Interviewer: The target is an SCP2 domain-containing protein from Pseudomonadaceae: MENHSTPLGPIPAHLVREAVAKKTGLGWVVEFNVATWLNLAVRDDTAIALKISYLDGEKPREVLVDKGNIFGAQRILLCGIARLGVNQKLEAMSLSLETRAPIQSLLVEELFVQAVERQSEKKNGTRRSR

The starting minibinder is: GVKISLENIKEIPKEVLEVVEETVKELEKKYPNADIEVSIKQQSEKEIAVRILAVQNGVKEVHYYYFVKEDGKFVALFVSPHPYSTHNQ

In silico complex, binder last:
């Protein structure tokens, strides 16, 4: 039983640098809203996971964004909030797909990554704005 | 026309529906003849992802919303105005 990793590429350095860590009860977290619309084909039906690999200082770490199942040839939306625990500094991040079987063909129709800012400040601002 | 696809969701929360309707209304105003596709996916009991795509004459405009449940209500997350986004066909 072998996992297959298909890279979707690094996240641009400027987006990584601009991300703001938030203090939580268990430490610092950086959050990203992530979505990808995929058109792909597999020979064998397989589970699929969208993952982020990142560097916390020099320490490699990984988070799951979303998962699903692929049957034959189809389009699928994988999306979620990636919550990256950071003890030192978020230096780099990249997206990948993980499957139990090789992907025969892949078109990444849409890839969307967006830093999440301070949630409490936005909630308060939304209440005060029209 | 507007096409709505639902994934893993029984009932669309009122506050999510309000954002979808507002966004669709704005897109219809901007693109009067657009085909609009709405995808709503419940990720968990407390998280809902929304994608709204408008296409008119080869022009595409896409909006992604992610809602989290806070104090019994779904609230859209505030995000940076400068996302990284790619489109491939």
């Amino acid at each position: 039983m072998e996992n297959h990793s298909t890279p979707l590429g690094p996240i641009p350095a400027h987006l990584v640098r601009e991300a703001v860590a938030k203090k939580t009860g268990l430490g610092w977290v950086v959050e990203f809203n992530v979505a990808t619309w995929l058109n792909l084909a597999v020979r064998d039906d397989t589970a699929i996971a969208l993952k982020i690999s990142y560097l916390d200082g020099e320490k490699p770490r990984e988070v799951l964004v979303d998962k699903g199942n692929i049957f034959g040839a189809q389009r699928i939306l994988l999306c979620g909030i990636a919550r990256l625990g950071v003890n030192q500094k978020l230096e780099a991040m990249s997206l990948s797909l993980e499957t139990r079987a090789p992907i025969q063909s892949l078109l990444v129709e849409e890839l969307f990554v967006q830093a999440v800012e301070r949630q409490s400040e936005k909630k308060n601002g939304t209440r005060r704005s029209r | 026309g507007v096409k709505i696809s639902l994934e893993n969701i029984k009932e669309i929360p009122k506050e999510v529906l309000e954002v979808v309707e507002e966004t669709v209304k704005e897109l219809e105003k901007k693109y009067p003849n657009a085909d609009i596709e709405v995808s709503i996916k419940q990720q968990s009991e407390k998280e809902i992802a929304v994608r709204i795509l408008a296409v008119q004459n080869g022009v595409k405009e896409v909006h992604y919303y992610y809602f989290v449940k806070e104090d019994g209500k779904f609230v859209a997350l505030f995000v940076s105005p400068h996302p990284y986004s790619t489109h491939n066909q």

Designer: Every structure and outcome here is predicted, and none rests on a binding measurement.

Interviewer: What do Y64E and F78A do to the binder?

Designer: That mutant scores below the start, which remains our template. Y64 lies against target A35 and F112 and hydrogen-bonds to E110, while F78 rests on target E117. Losing both rings probably costs packing, though the mutant cannot be placed reliably.

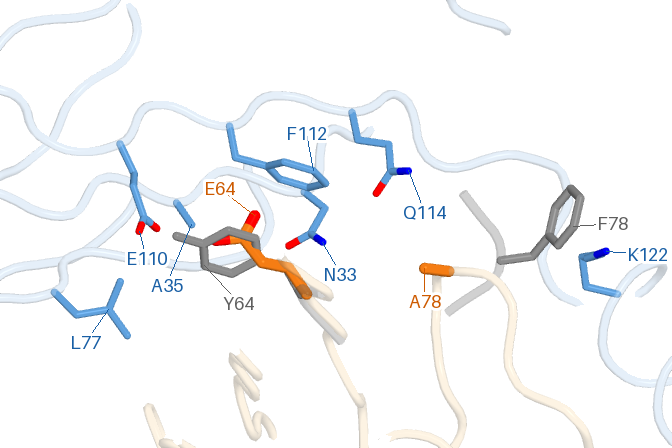
Y64E and F78A overlaid on the template's pose, with old side chains gray, new ones orange and target residues, including A35, E110 and F112, blue. The close-ups each come from a single predicted structure, whose polar contacts are dashed; a bond that most other predictions lack is treated as absent in the text.

Interviewer: And E47K with Q89D?

Designer: It also scores below the template. E47 forms a salt bridge with target R83, which lysine could repel, and Q89 only grazes target L107. The new pose is uncertain, and the effects cannot be separated.

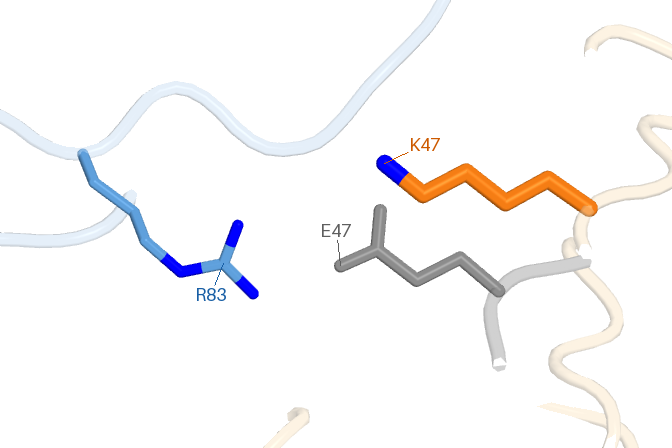
E47K beside target R83.

Interviewer: What about Q43W with Y84I?

Designer: The template scores above this pair. Q43 hydrogen-bonds to target D66 and the C79 backbone, and loop residue Y84 covers target I11, P12 and V113. No dependable pose shows what replaces those contacts.

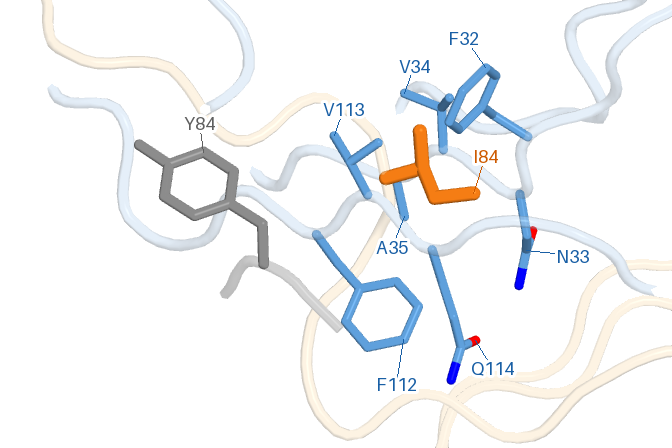
Y84I overlaid on the template's pose, with target F112, V113 and Q114.

Interviewer: How do V62S and F78P fare?

Designer: They score far above the start, and this mutant becomes the template. On the binder's fourth strand, S62 hydrogen-bonds to target E110, which valine hardly reaches, and binder S85 bonds to it too. P78 keeps the backbone hydrogen bond with target E117 and may stiffen its loop. Either mutation could be responsible.

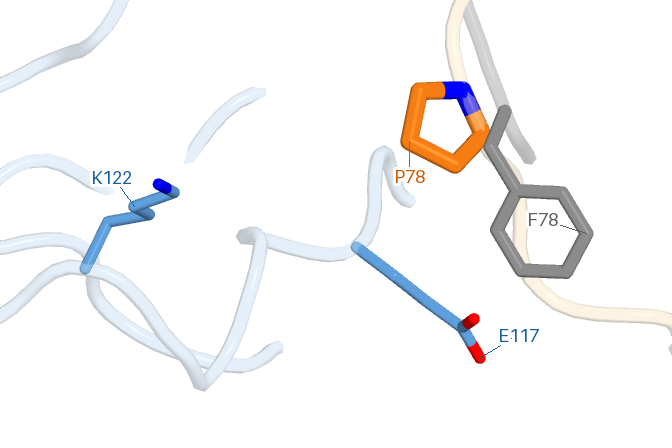
F78P with target E117 and K122.

Interviewer: What happens with A49E and R51E?

Designer: The mutant scores far below the template. On the third strand, A49 brushes target C79, while R51 lies on target W37 and pairs with E110. Glutamates might repel E110 or bury charge, but the pose is too uncertain to tell.

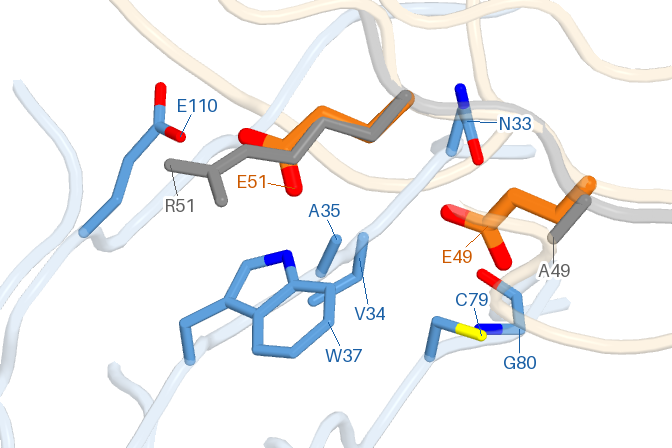
A49E and R51E overlaid on the template's pose, near target W37, C79 and E110.

Interviewer: And Y64M alone?

Designer: It scores below the template. Methionine still meets target A35 and F112 and adds N33, but gives up tyrosine's packing and hydrogen bond with target E110, which seem useful in this setting.

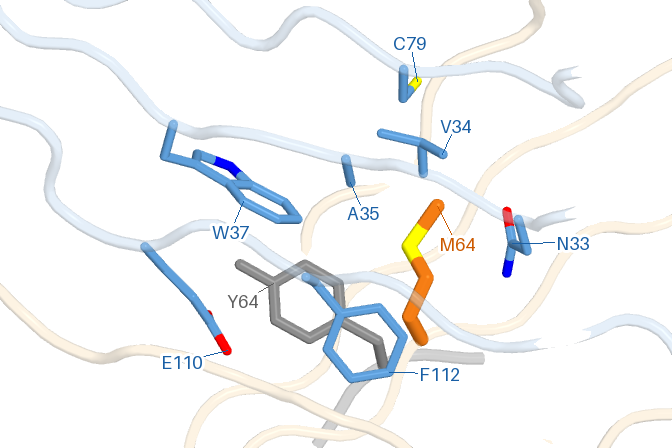
Y64M among target N33, A35, E110 and F112.

Interviewer: How about A49Q with L77K?

Designer: Together they score below the template. Q49 gains packing on target C79, but binder L77 trades nonpolar contact with target I81 and V116 for a positive charge near target K22. That exchange is a plausible cost.

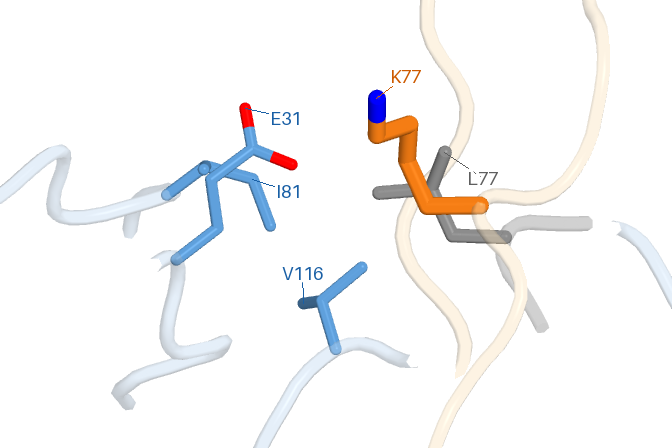
Binder L77K with target E31, I81 and V116.

Interviewer: What does Y66F do?

Designer: It scores about level, so the template keeps tyrosine. Phenylalanine stays on target G80 and I81 and reaches N33, V34 and F112, while binder S39, K41 and Q43 lose packing. The hydroxyl looks dispensable.

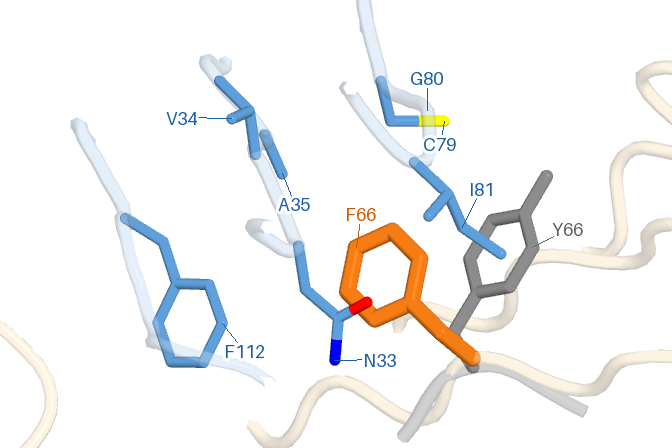
Y66F near target N33, G80, I81 and F112.

Interviewer: And T86K?

Designer: That one scores below the template. Lysine preserves the loop's backbone pairing with target L111, but loses threonine's packing and side-chain hydrogen bond there. A short side chain with a hydroxyl appears to fit better.

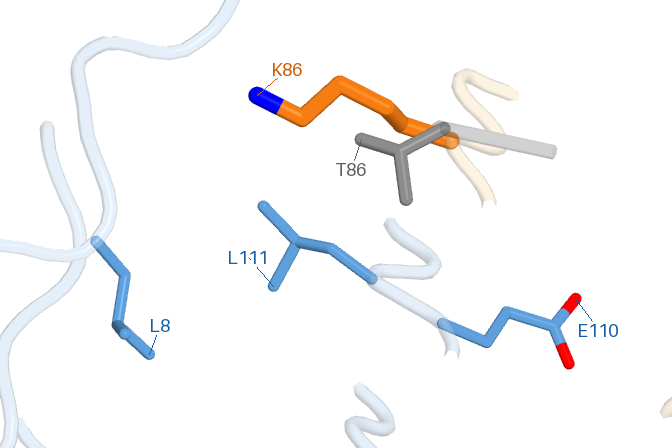
T86K with target L8, E110 and L111.

Interviewer: What about K41R with R51L?

Designer: The template scores above it. Like lysine, R41 engages target D66 and the L77 backbone, though it no longer packs there. L51 retains target W37 but drops the E110 salt bridge, and binder Y64 also loses E110. The pair seems to give up more than it gains.

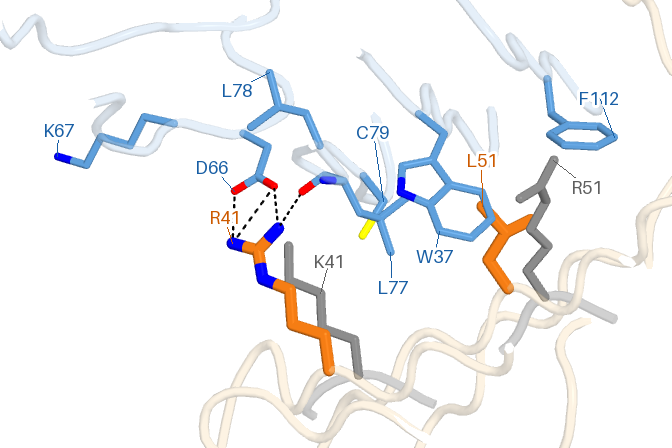
K41R and R51L near target W37, D66 and L77.

Interviewer: How does Y84R compare?

Designer: It scores about the same and is not kept. Tyrosine's contacts with target P12 and V113 give way to packing on L15 and a salt bridge with E18. The binder shifts, so this may be an alternative arrangement of similar merit.

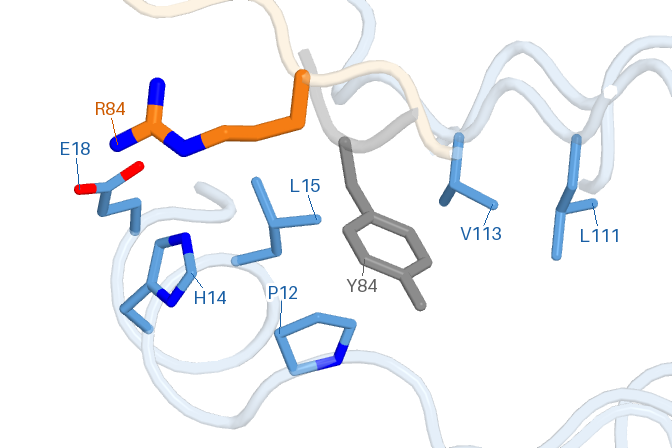
Y84R with target P12, L15, E18 and V113.

Interviewer: And K41Y?

Designer: It scores far below the template. Tyrosine touches target C79 but forfeits the salt bridge to D66 and the hydrogen bond to the target's L77 backbone. This second-strand position appears to need a positive charge.

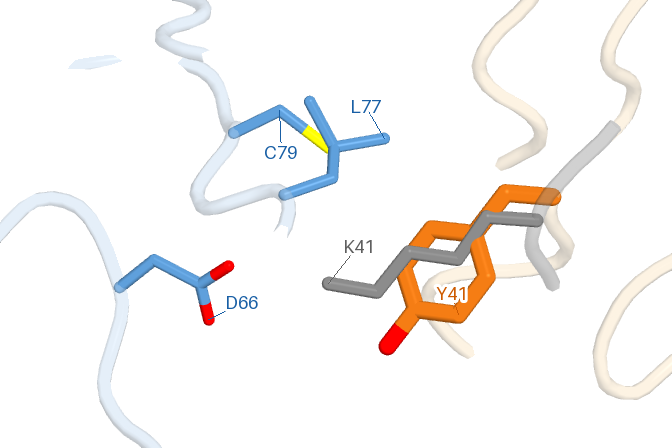
K41Y beside target D66, L77 and C79.

Interviewer: What about Q43K?

Designer: This mutant scores above the template and replaces it. Lysine keeps glutamine's packing and hydrogen bond at target C79 and adds a salt bridge to D66. That acid apparently accommodates another positive partner alongside binder K41.

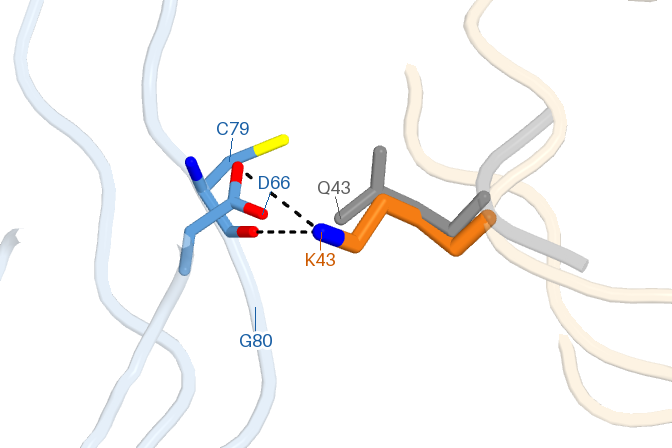
Q43K beside target D66, C79 and G80.

Interviewer: How do E37K and V79H do?

Designer: They score far below the template. Binder E37 forms a salt bridge with target R75, whereas lysine puts like charges together. H79 stays on target Q114 and adds a hydrogen bond. The charge reversal is the likelier cause, though it is not isolated.

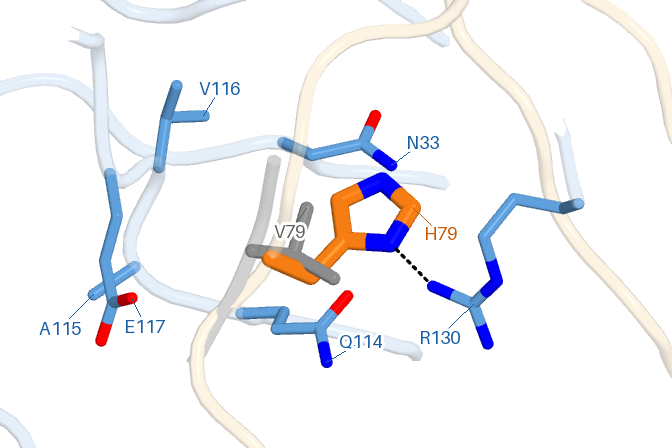
V79H with target Q114, V116 and E117.

Interviewer: And R51F?

Designer: It scores far above the template and is carried forward. Arginine pairs with target E110 but sits near the positive R75. Phenylalanine keeps target W37 and spreads across A35, L77, E110 and F112. Filling this largely nonpolar patch seems worth more than the salt bridge, and the earlier leucine packs only against W37.

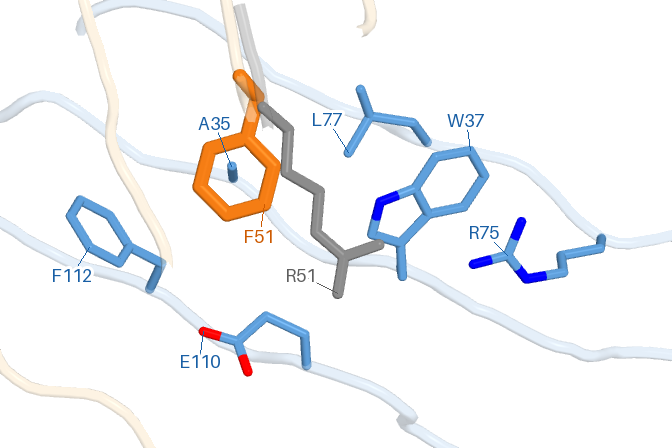
R51F among target A35, W37, L77, E110 and F112.

Interviewer: What about Y64M with S80K?

Designer: The pair scores above the template and takes its place. M64 retains target N33, V34, G80 and F112, while K80 makes the same contacts as serine with target Q114, A115 and E117. With F51 present, binder Y64 has already lost its bond to target E110, so methionine may now cost less. The contacts do not explain the gain itself, and neither mutation can claim it alone.

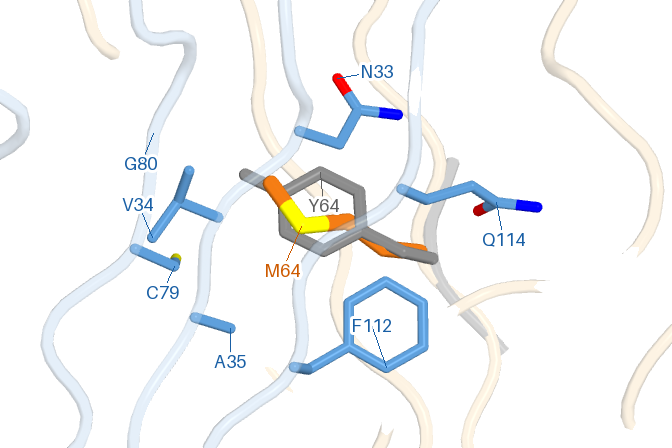
Y64M with target N33, V34, G80 and F112.

Interviewer: How do F51Y and L53K compare?

Designer: They score roughly even with the template, which stays. Y51 keeps the ring's packing and hydrogen-bonds to target E110. Where leucine makes little contact, K53 forms salt bridges with target E109 and E110, but its closeness to R75 may offset them.

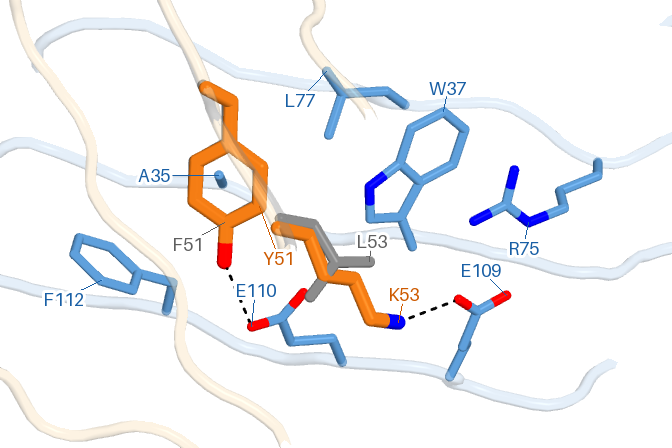
F51Y and L53K near target W37, R75, E109 and E110.

Interviewer: And F51Y with M64V?

Designer: This mutant scores far below the template. Y51 again bonds to target E110 but leaves F112. V64 reaches only target F112, losing N33, V34 and G80. Since the previous mutant tolerates tyrosine, valine's short reach is the main suspect.

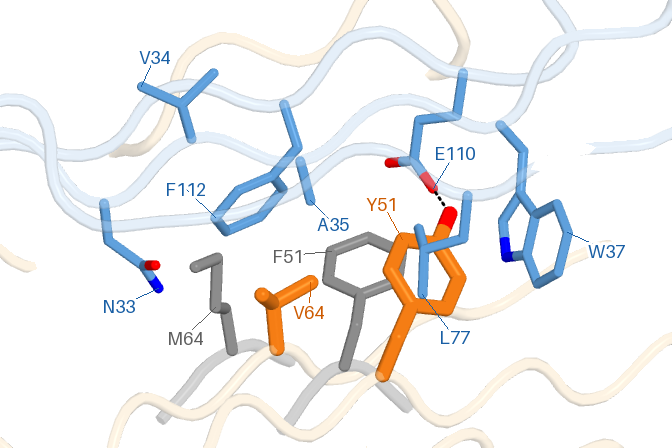
F51Y and M64V with target N33, V34, E110 and F112.

Interviewer: What do S39Q and P81V do?

Designer: They score below the template. Q39 presses against target W37 and L77, which serine only skims, and position 81 stays marginal to target Q114. These contacts leave the drop unexplained.

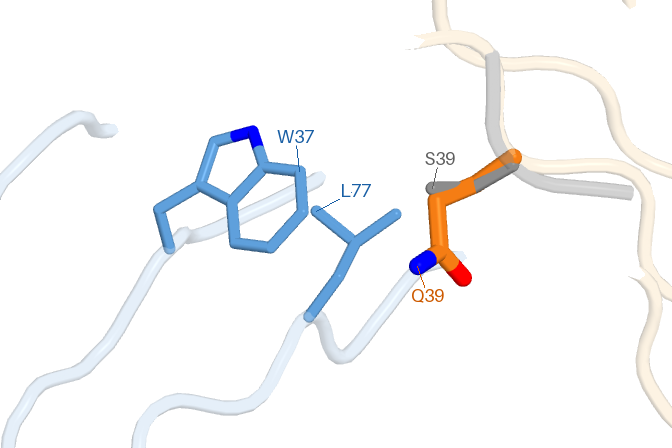
S39Q beside target W37 and L77.

Interviewer: Which design comes out best overall?

Designer: The one carrying Q43K, R51F, V62S, Y64M, F78P and S80K. It scores far above the start, with a confidently predicted interface: GVKISLENIKEIPKEVLEVVEETVKELEKKYPNADIEVSIKQKSEKEIAVFILAVQNGVKESHMYYFVKEDGKFVALPVKPHPYSTHNQ

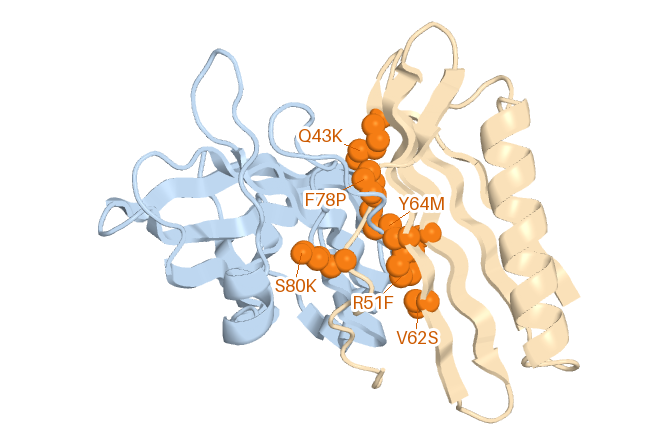
The whole final complex, with the target pale blue, the binder pale orange and side chains that differ from the start as orange spheres.

Interviewer: So what does this target want from a binder?

Designer: The predictions favor a nonpolar center with matched charges around it. An aromatic ring at binder position 51 covers the target patch around A35, W37 and F112. Position 64 seems to need reach, with methionine suiting the design that has F51 and K80, and position 66 accepts tyrosine or phenylalanine.

Around that center, they favor lysines at binder positions 41 and 43 facing target D66. The best design also keeps glutamates at 37 and 47 facing target R75 and R83, although the evidence for those comes from paired mutations. Binder S62 and P78 are favored together.

The binder's C-terminal loop pairs its backbone with target L111, V113, A115 and E117, with threonine preferred to lysine at 86 and either tyrosine or arginine tolerated at 84. The predictions argue against tyrosine at binder position 41 and, less directly, against acids in the center, a short side chain at 64, and lysine at 37, 47 or 77, close to the target's positive charges.